Interviewer: What surface does this nanobody cover?

Designer: A stretch of strands and loops on KWG Leptospira, a protein from Roseburia faecis, where aromatic side chains lie among charged and small polar ones. The structures and binding effects discussed here all come from computation, with nothing measured.

Interviewer: The target sequence, possibly a single domain, is: MVIKAKYDDAYSFSDGLAKVRHGNKVQYINQAGKVKISKKIKNDDSDYMDFSEGLASFYQKNKFGYIDKKGKTAFILNASVTYADDFYEGMSIVYDKKGKIGYINNKGKIVIQPKYTDASIFQEGLAYVKVKNKYGFINKKGKTVVKPVYDRVSMFCNGLAYVEKNGKAFYIDKTGKKAIVLP

The starting nanobody is: QVQLQESGGGLVQAGGSLRLSCAASGNLGGVILMGWYRQAPGKERELVAGIFILGATQYADSVKGRFTISRDNAKNTVYLQMNSLKPEDTAVYYCAVRGRAGYVDDSDHYYWGQGTQVTVSS

The two are predicted to dock like this:
Amino acid sequence: MVIKAKYDDAYSFSDGLAKVRHGNKVQYINQAGKVKISKKIKNDDSDYMDFSEGLASFYQKNKFGYIDKKGKTAFILNASVTYADDFYEGMSIVYDKKGKIGYINNKGKIVIQPKYTDASIFQEGLAYVKVKNKYGFINKKGKTVVKPVYDRVSMFCNGLAYVEKNGKAFYIDKTGKKAIVLP
Amino acid sequence: QVQLQESGGGLVQAGGSLRLSCAASGNLGGVILMGWYRQAPGKERELVAGIFILGATQYADSVKGRFTISRDNAKNTVYLQMNSLKPEDTAVYYCAVRGRAGYVDDSDHYYWGQGTQVTVSS
């Protein structure tokens, strides 16, 4: 079925629902075009994000929270969180008031305390993090897997990550050992 | 990509004020944060102030109560109002935007302005 252009804004489907905007409402529709969740936006500083892994973040009254796919509040985060992103591999990036990055689980609990100046989502069980102007990698428990010695990195894909150190580029495996040396 | 156009820097006496502006254009669909960083000679670049797409703000401790970040969504422009300036605020100030963490798989995912000098004389 083709969804008619009756909405002010329409977004791609994510996790089986698409966010649409209609007047002062944010709604989530299924692929048949039926409204499954409808939320009023009463404050200028409130909005709702796309669903990822069964949850969608929202910002209201100076706090981030998440709703479930029934539109019910799953949890509210502490006001110290200034941004909360989508979930990837059961983890979401959060920022604190000092701009440090940490991670929450899908129950809203901080698993990795905000302390990094830069970080990625989790992919293939690892995320890159920046410590003292260098990049390394952590696992989902926040343990260092690759020490922060790199100037530039990619996320892991197919078991490999691109890294740069002192002008030299190569690939490492998920244990941090060189796998492919570039010319 | 994203283009950033900064203005408003200069020389000011201690206790004075300046207002920086940064107009963003280009593909803004993945941007989650706009803000200002600064770098003094011999120091690392540090966050000064930021504003997230949903409106939450953050400030460095050294500027709280003196600096205010604001946004004009219609113009895709952020402003940094800097009051009660001190000599230690002297730095190059960079406008920056950051994309969502999963938007770019490479750690080089910030877009930076060219920087504008702020000099606070005693």

How do they meet?

Designer: Numbering runs sequentially along each chain, without an antibody scheme. The binder's CDR1 and CDR2 loops cover the area around target Y59, F64, Y83 and Y95. CDR3 reaches from target D85 past D118 to M155.

Interviewer: What does I53R/D108S/H109L do?

Designer: It ranks lower, so the starting design remains the incumbent, our best so far. In CDR2, R53 rests against target M49. In CDR3, S108 hydrogen-bonds to target R152 where D108 packed, but L109 cannot keep histidine's hydrogen bond to target D118. That loss may matter, though the mutations are not separated.

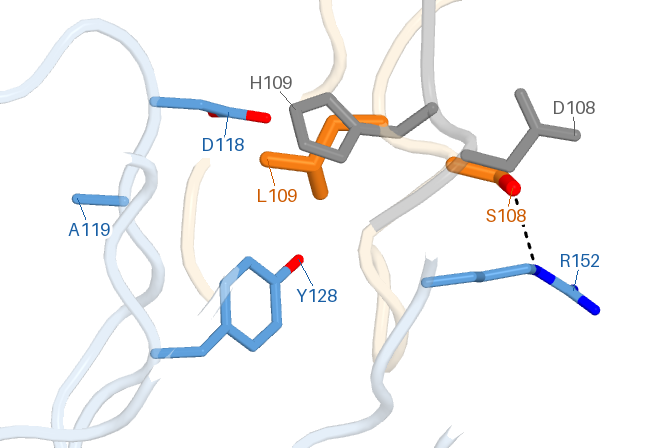
H109L and D108S near target D118, Y128 and R152, with old side chains gray, new ones orange and target residues blue. In every panel, a dashed line is a polar contact in that particular model; some don't hold up in repeat predictions, and the text doesn't count them.

Interviewer: And A56R/D106H/D108G?

Designer: Predicted binding is reduced. In the incumbent, A56 sits against target Y59, F64 and T82, while both aspartates contact target R152. Arginine may be too bulky at 56, but the variant cannot be placed reliably, so its contacts offer no explanation.

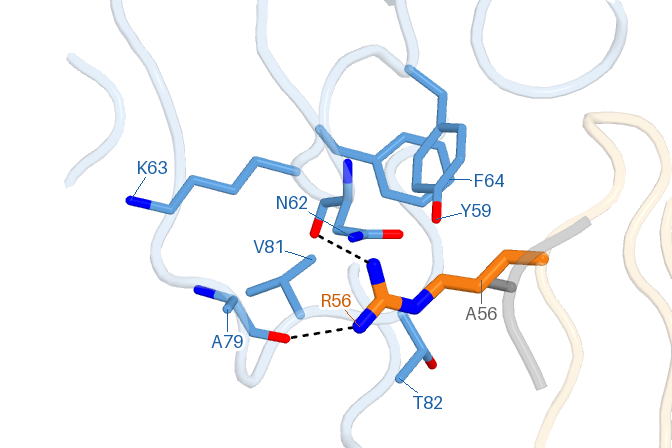
A56R with target Y59, F64 and T82.

Interviewer: What about Y110V in CDR3?

Designer: It is predicted to be harmless, but brings no advantage and is dropped. Tyrosine only grazes target T117 and D118, and valine has no lasting contact. Binder R98 shifts a hydrogen bond from the backbone of target A119 to that of T117.

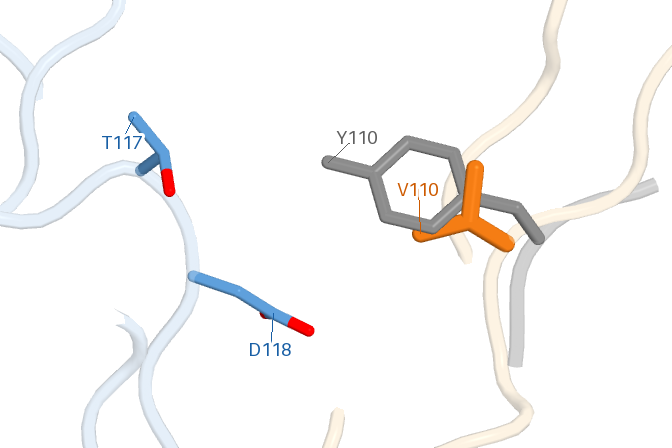
Y110V beside target T117 and D118.

Interviewer: How does D105Y/D106F fare?

Designer: It ranks higher and becomes the incumbent. Both CDR3 residues keep their backbone hydrogen bonds. Y105 adds packing against target S154, M155 and C157, plus further hydrogen bonding. F106 gives up a salt bridge to target R152 and lies against R152, S154 and Y162. This patch seems to favor broad aromatic surfaces, although neither ring can be credited alone.

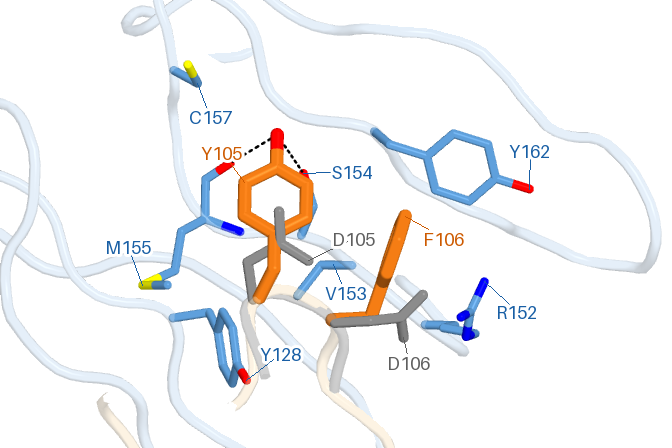
D105Y/D106F among target R152, S154, M155, C157 and Y162.

Interviewer: What happens with Q58R/S107E?

Designer: That variant is inferior by the score. R58 loses glutamine's hydrogen bond to the backbone of target G99 and brings positive charge near target K97 and K98. E107 touches target Y135 and R152, but serine's hydrogen bonds, including backbone pairing with target V153, are gone. Glutamate may not fit so close to that strand.

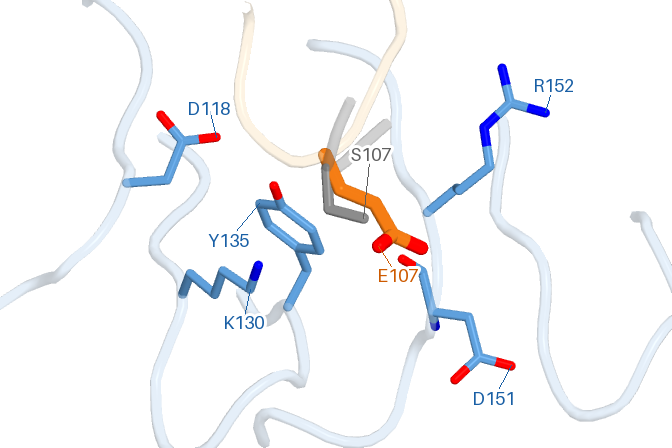
S107E near target Y135 and R152, with the old binder overlaid on the new pose.

Interviewer: And I32N, in CDR1?

Designer: Predicted binding is essentially unchanged, so isoleucine stays. Asparagine still meets target Y83 but no longer reaches Y95, suggesting that this particular contact is dispensable.

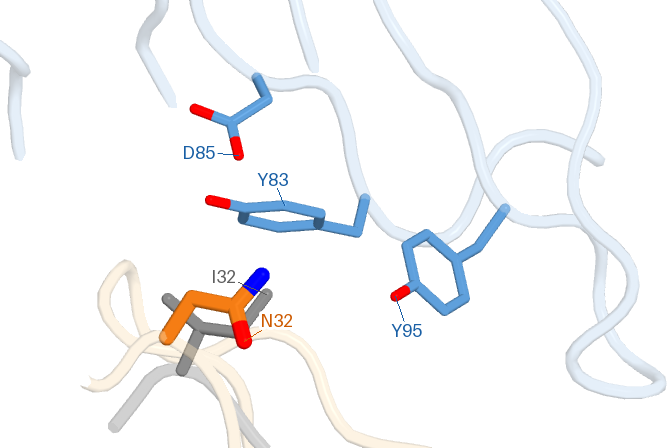
I32N beside target Y83 and Y95.

Interviewer: What does A56S do?

Designer: It is predicted to be helpful and is carried forward. Serine stays against target Y59 and F64 while hydrogen-bonding to the backbone of T82. Nearby, binder I53 and L54 gain packing. A hydroxyl on a small side chain probably supplies a polar partner without crowding the rings.

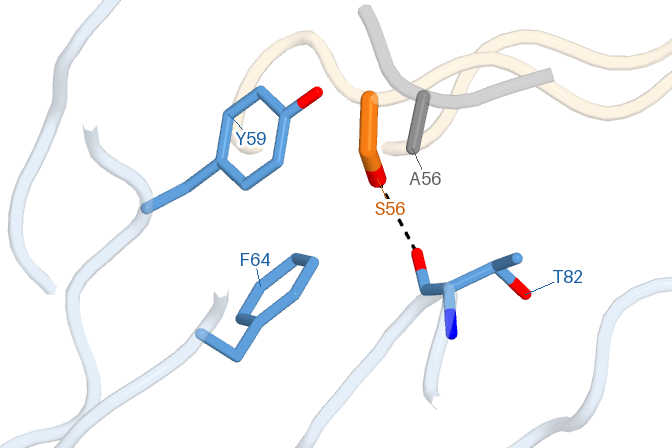
A56S with target Y59, F64 and T82.

Interviewer: How about S56E/Y105I?

Designer: It ranks far lower. E56 loses the hydrogen bond to target T82 and the packing against Y59 and F64, and binder L54 loses target D47, Y48 and M49. I105 keeps its backbone bond to target M155 but loses S154. A longer, charged residue at 56 plausibly disturbs CDR2, though removing the tyrosine may contribute.

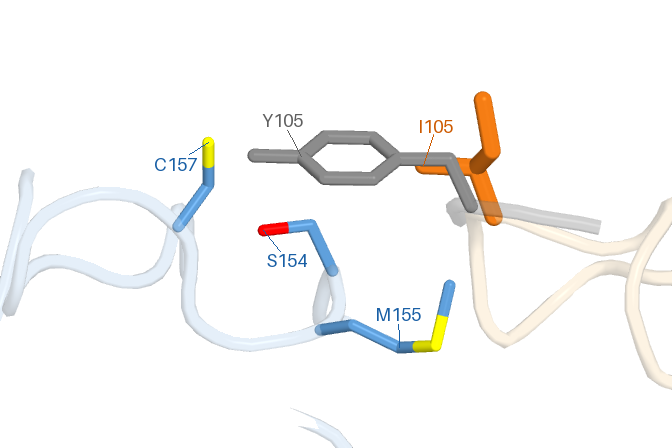
Y105I beside target S154, M155 and C157.

Interviewer: What comes of Q58L?

Designer: Predicted binding is improved, giving a new incumbent. Glutamine hydrogen-bonds to target T82 and the backbone of D96 in the preceding design, whereas leucine only brushes those residues, K97 and G99. The contacts do not explain the gain.

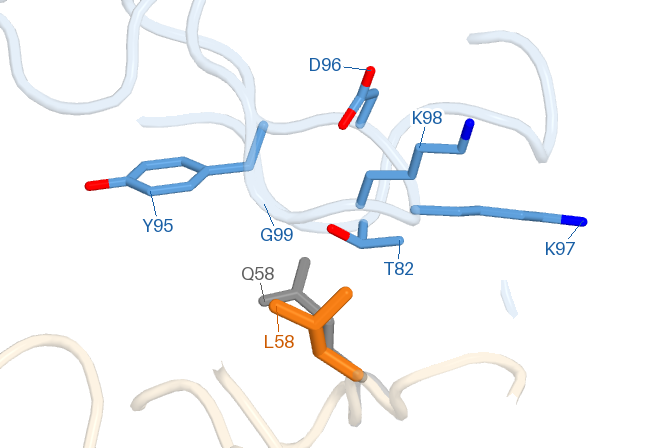
Q58L near target T82, D96, K97 and G99.

Interviewer: And I32L/Y110D?

Designer: The pair is superior by the score, and both mutations are kept. L32 meets target Y83 and Y95 just as isoleucine does. D110 puts a negative charge near target D118, normally unfavorable, where tyrosine has no stable contact. However, binder R98 gains packing on D118 and a hydrogen bond to the backbone of target T117, so the benefit could be indirect.

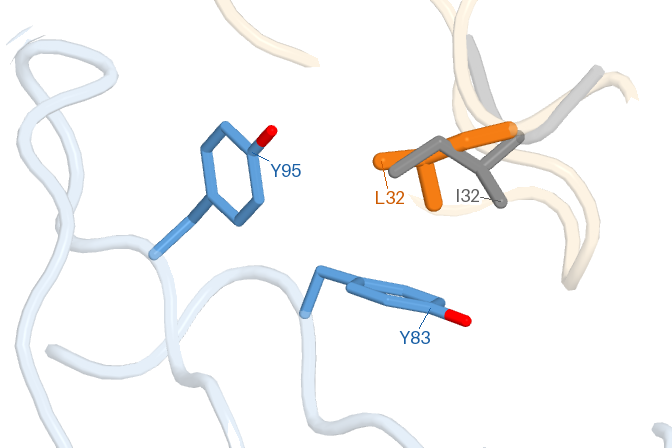
I32L with target Y83 and Y95.

Interviewer: What about F52M, in CDR2?

Designer: Predicted binding is sharply reduced. Phenylalanine lies against target T82, Y83 and Y95, while methionine retains only the tyrosines, and binder I53 and L54 also lose some packing. A salt bridge gained between framework D61 and target K98 does not compensate. The rigid ring probably seats this loop in a way a flexible chain cannot.

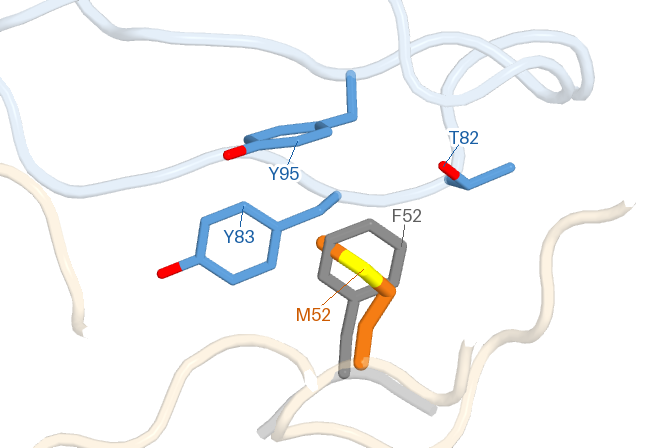
F52M among target T82, Y83 and Y95.

Interviewer: How does I53H/H109R compare?

Designer: It ranks about level, and the incumbent stays. H53 keeps isoleucine's packing against target M49 and Y83 and adds a hydrogen bond to Y83. R109 replaces histidine's hydrogen bond to target D118 with a salt bridge and bonds to the backbone of A119. These pairings look suitable, but the cost of taking polar groups out of water may offset them.

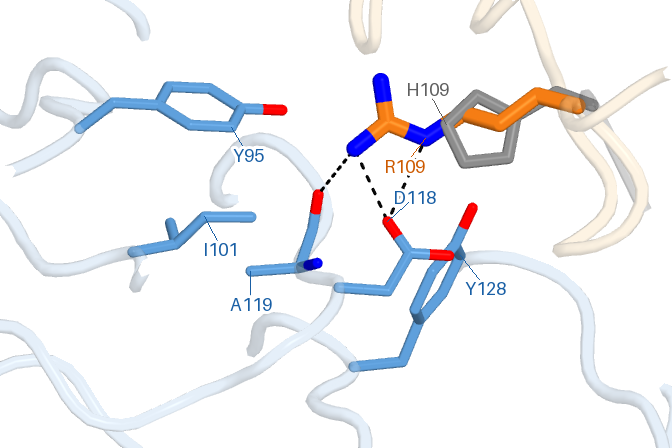
H109R near target D118, A119 and Y128.

Interviewer: And G29S/I53H?

Designer: The score hardly moves, so neither is adopted here. Position 29 in CDR1 makes no persistent target contact as glycine or serine. H53 again adds its hydrogen bond to target Y83, without an evident benefit.

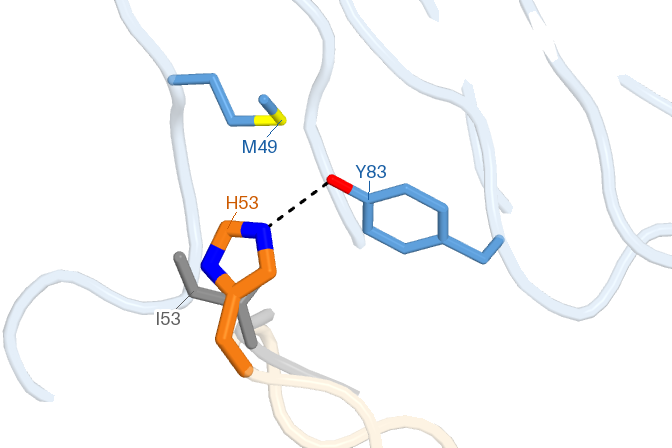
I53H beside target M49 and Y83.

Interviewer: What does S56A/Y105R/F106E do?

Designer: The combination is predicted to be harmful. A56 loses the hydrogen bond to target T82, and R105 loses contact with target S154. E106 forms a salt bridge with target R152 but no longer touches Y162. Charge pairing apparently cannot make up for removing the hydroxyl and both rings, though their individual costs are unresolved.

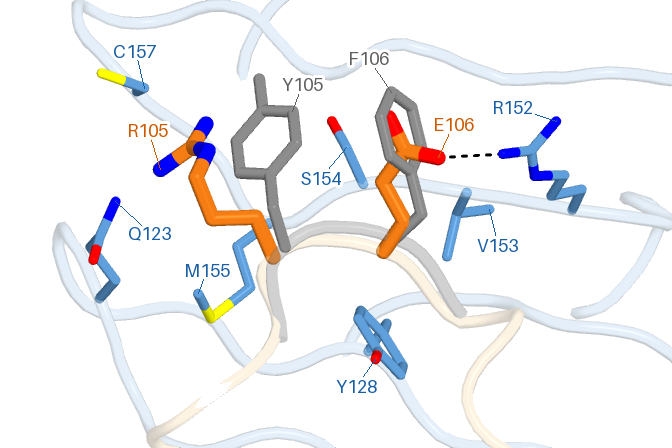
Y105R and F106E with target R152, S154, M155 and Y162.

Interviewer: What about G102A/S107N?

Designer: Predicted binding stays about the same, and the incumbent is retained. A102 settles against target Y88 and I121, which glycine only skims. N107 preserves serine's backbone pairing with target V153 and adds a hydrogen bond to the backbone of D151. A compact, neutral polar residue seems acceptable there.

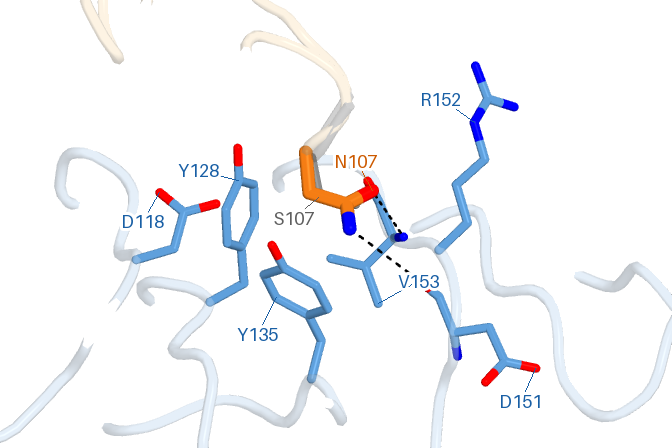
S107N among target Y128, Y135, D151 and V153.

Interviewer: And G99L, in the binder's CDR3?

Designer: It is neutral by the score and is not adopted on its own. Neither glycine nor leucine holds a contact with the target.

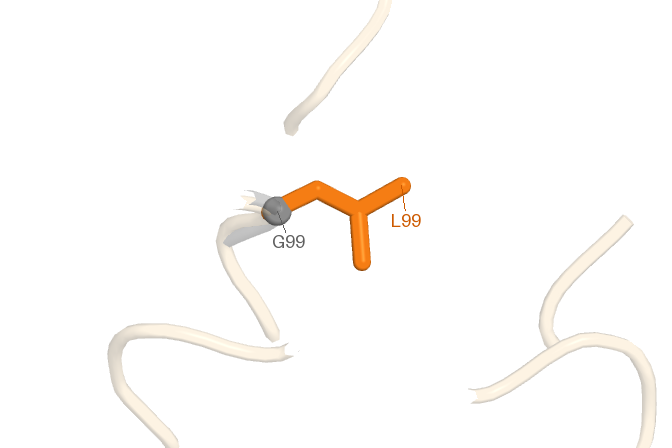
G99L, with no target residue near enough to be drawn.

Interviewer: How does I53H/G99L/H109R fare?

Designer: It ranks higher and becomes the incumbent. H53 adds its hydrogen bond to target Y83, R109 trades histidine's contacts for a salt bridge to target D118 and a bond to the A119 backbone, and L99 still has no stable partner. Both I53H/H109R and G99L are neutral separately, so the gain appears to need them together. Leucine might restrict the flexibility of CDR3, but the contacts do not establish that.

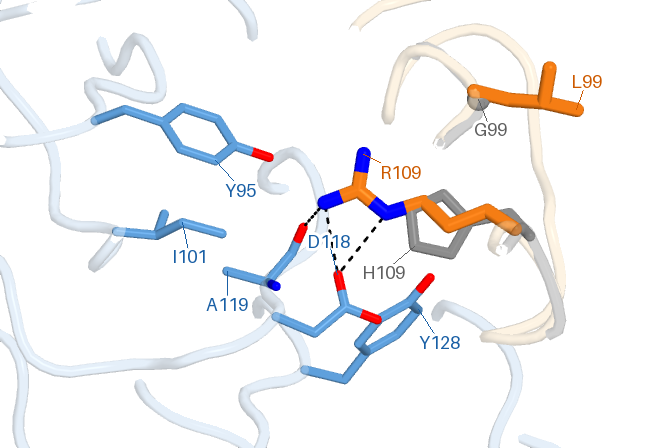
H109R and G99L, shown with target Y95, D118, A119 and Y128.

Interviewer: Which design is best overall?

Designer: That one, which ranks far higher than the start and has a confidently predicted interface. It carries I32L/I53H/A56S/Q58L/G99L/D105Y/D106F/H109R/Y110D.

Its sequence is: QVQLQESGGGLVQAGGSLRLSCAASGNLGGVLLMGWYRQAPGKERELVAGIFHLGSTLYADSVKGRFTISRDNAKNTVYLQMNSLKPEDTAVYYCAVRLRAGYVYFSDRDYWGQGTQVTVSS

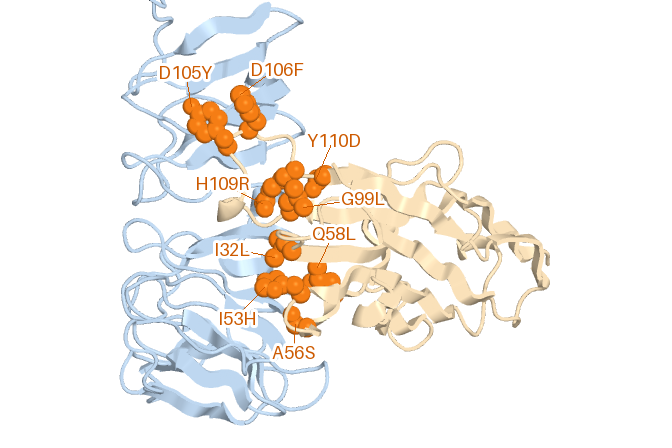
The whole final complex, with the target pale blue, the binder pale orange and side chains that differ from the start as orange spheres.

Interviewer: So what does this target want from a binder?

Designer: Around CDR2, the predictions favor close packing: an aromatic F52 against target T82, Y83 and Y95, and a small hydrogen-bonding serine at 56. Leucine is preferred to glutamine at 58, for unclear reasons. Binder L32 and L54 add hydrophobic contact with the target's rings.

In CDR3, they favor aromatics at 105 and 106 over the patch around target S154, and a compact polar residue at 107 that preserves backbone pairing with target V153. Binder R98 and R109 lie at target D118, and R100 pairs with D85 and D86, although R98 and R100 are never varied. R109 shows a predicted benefit only alongside H53 and L99.

The clearest thing to avoid is trading the ring at 52 for methionine. Long charged residues at 56, glutamate at 107 and leucine at 109 also look unfavorable, though each appears only with other mutations. An added hydrogen bond or salt bridge does not by itself ensure better predicted binding, especially when existing packing is lost.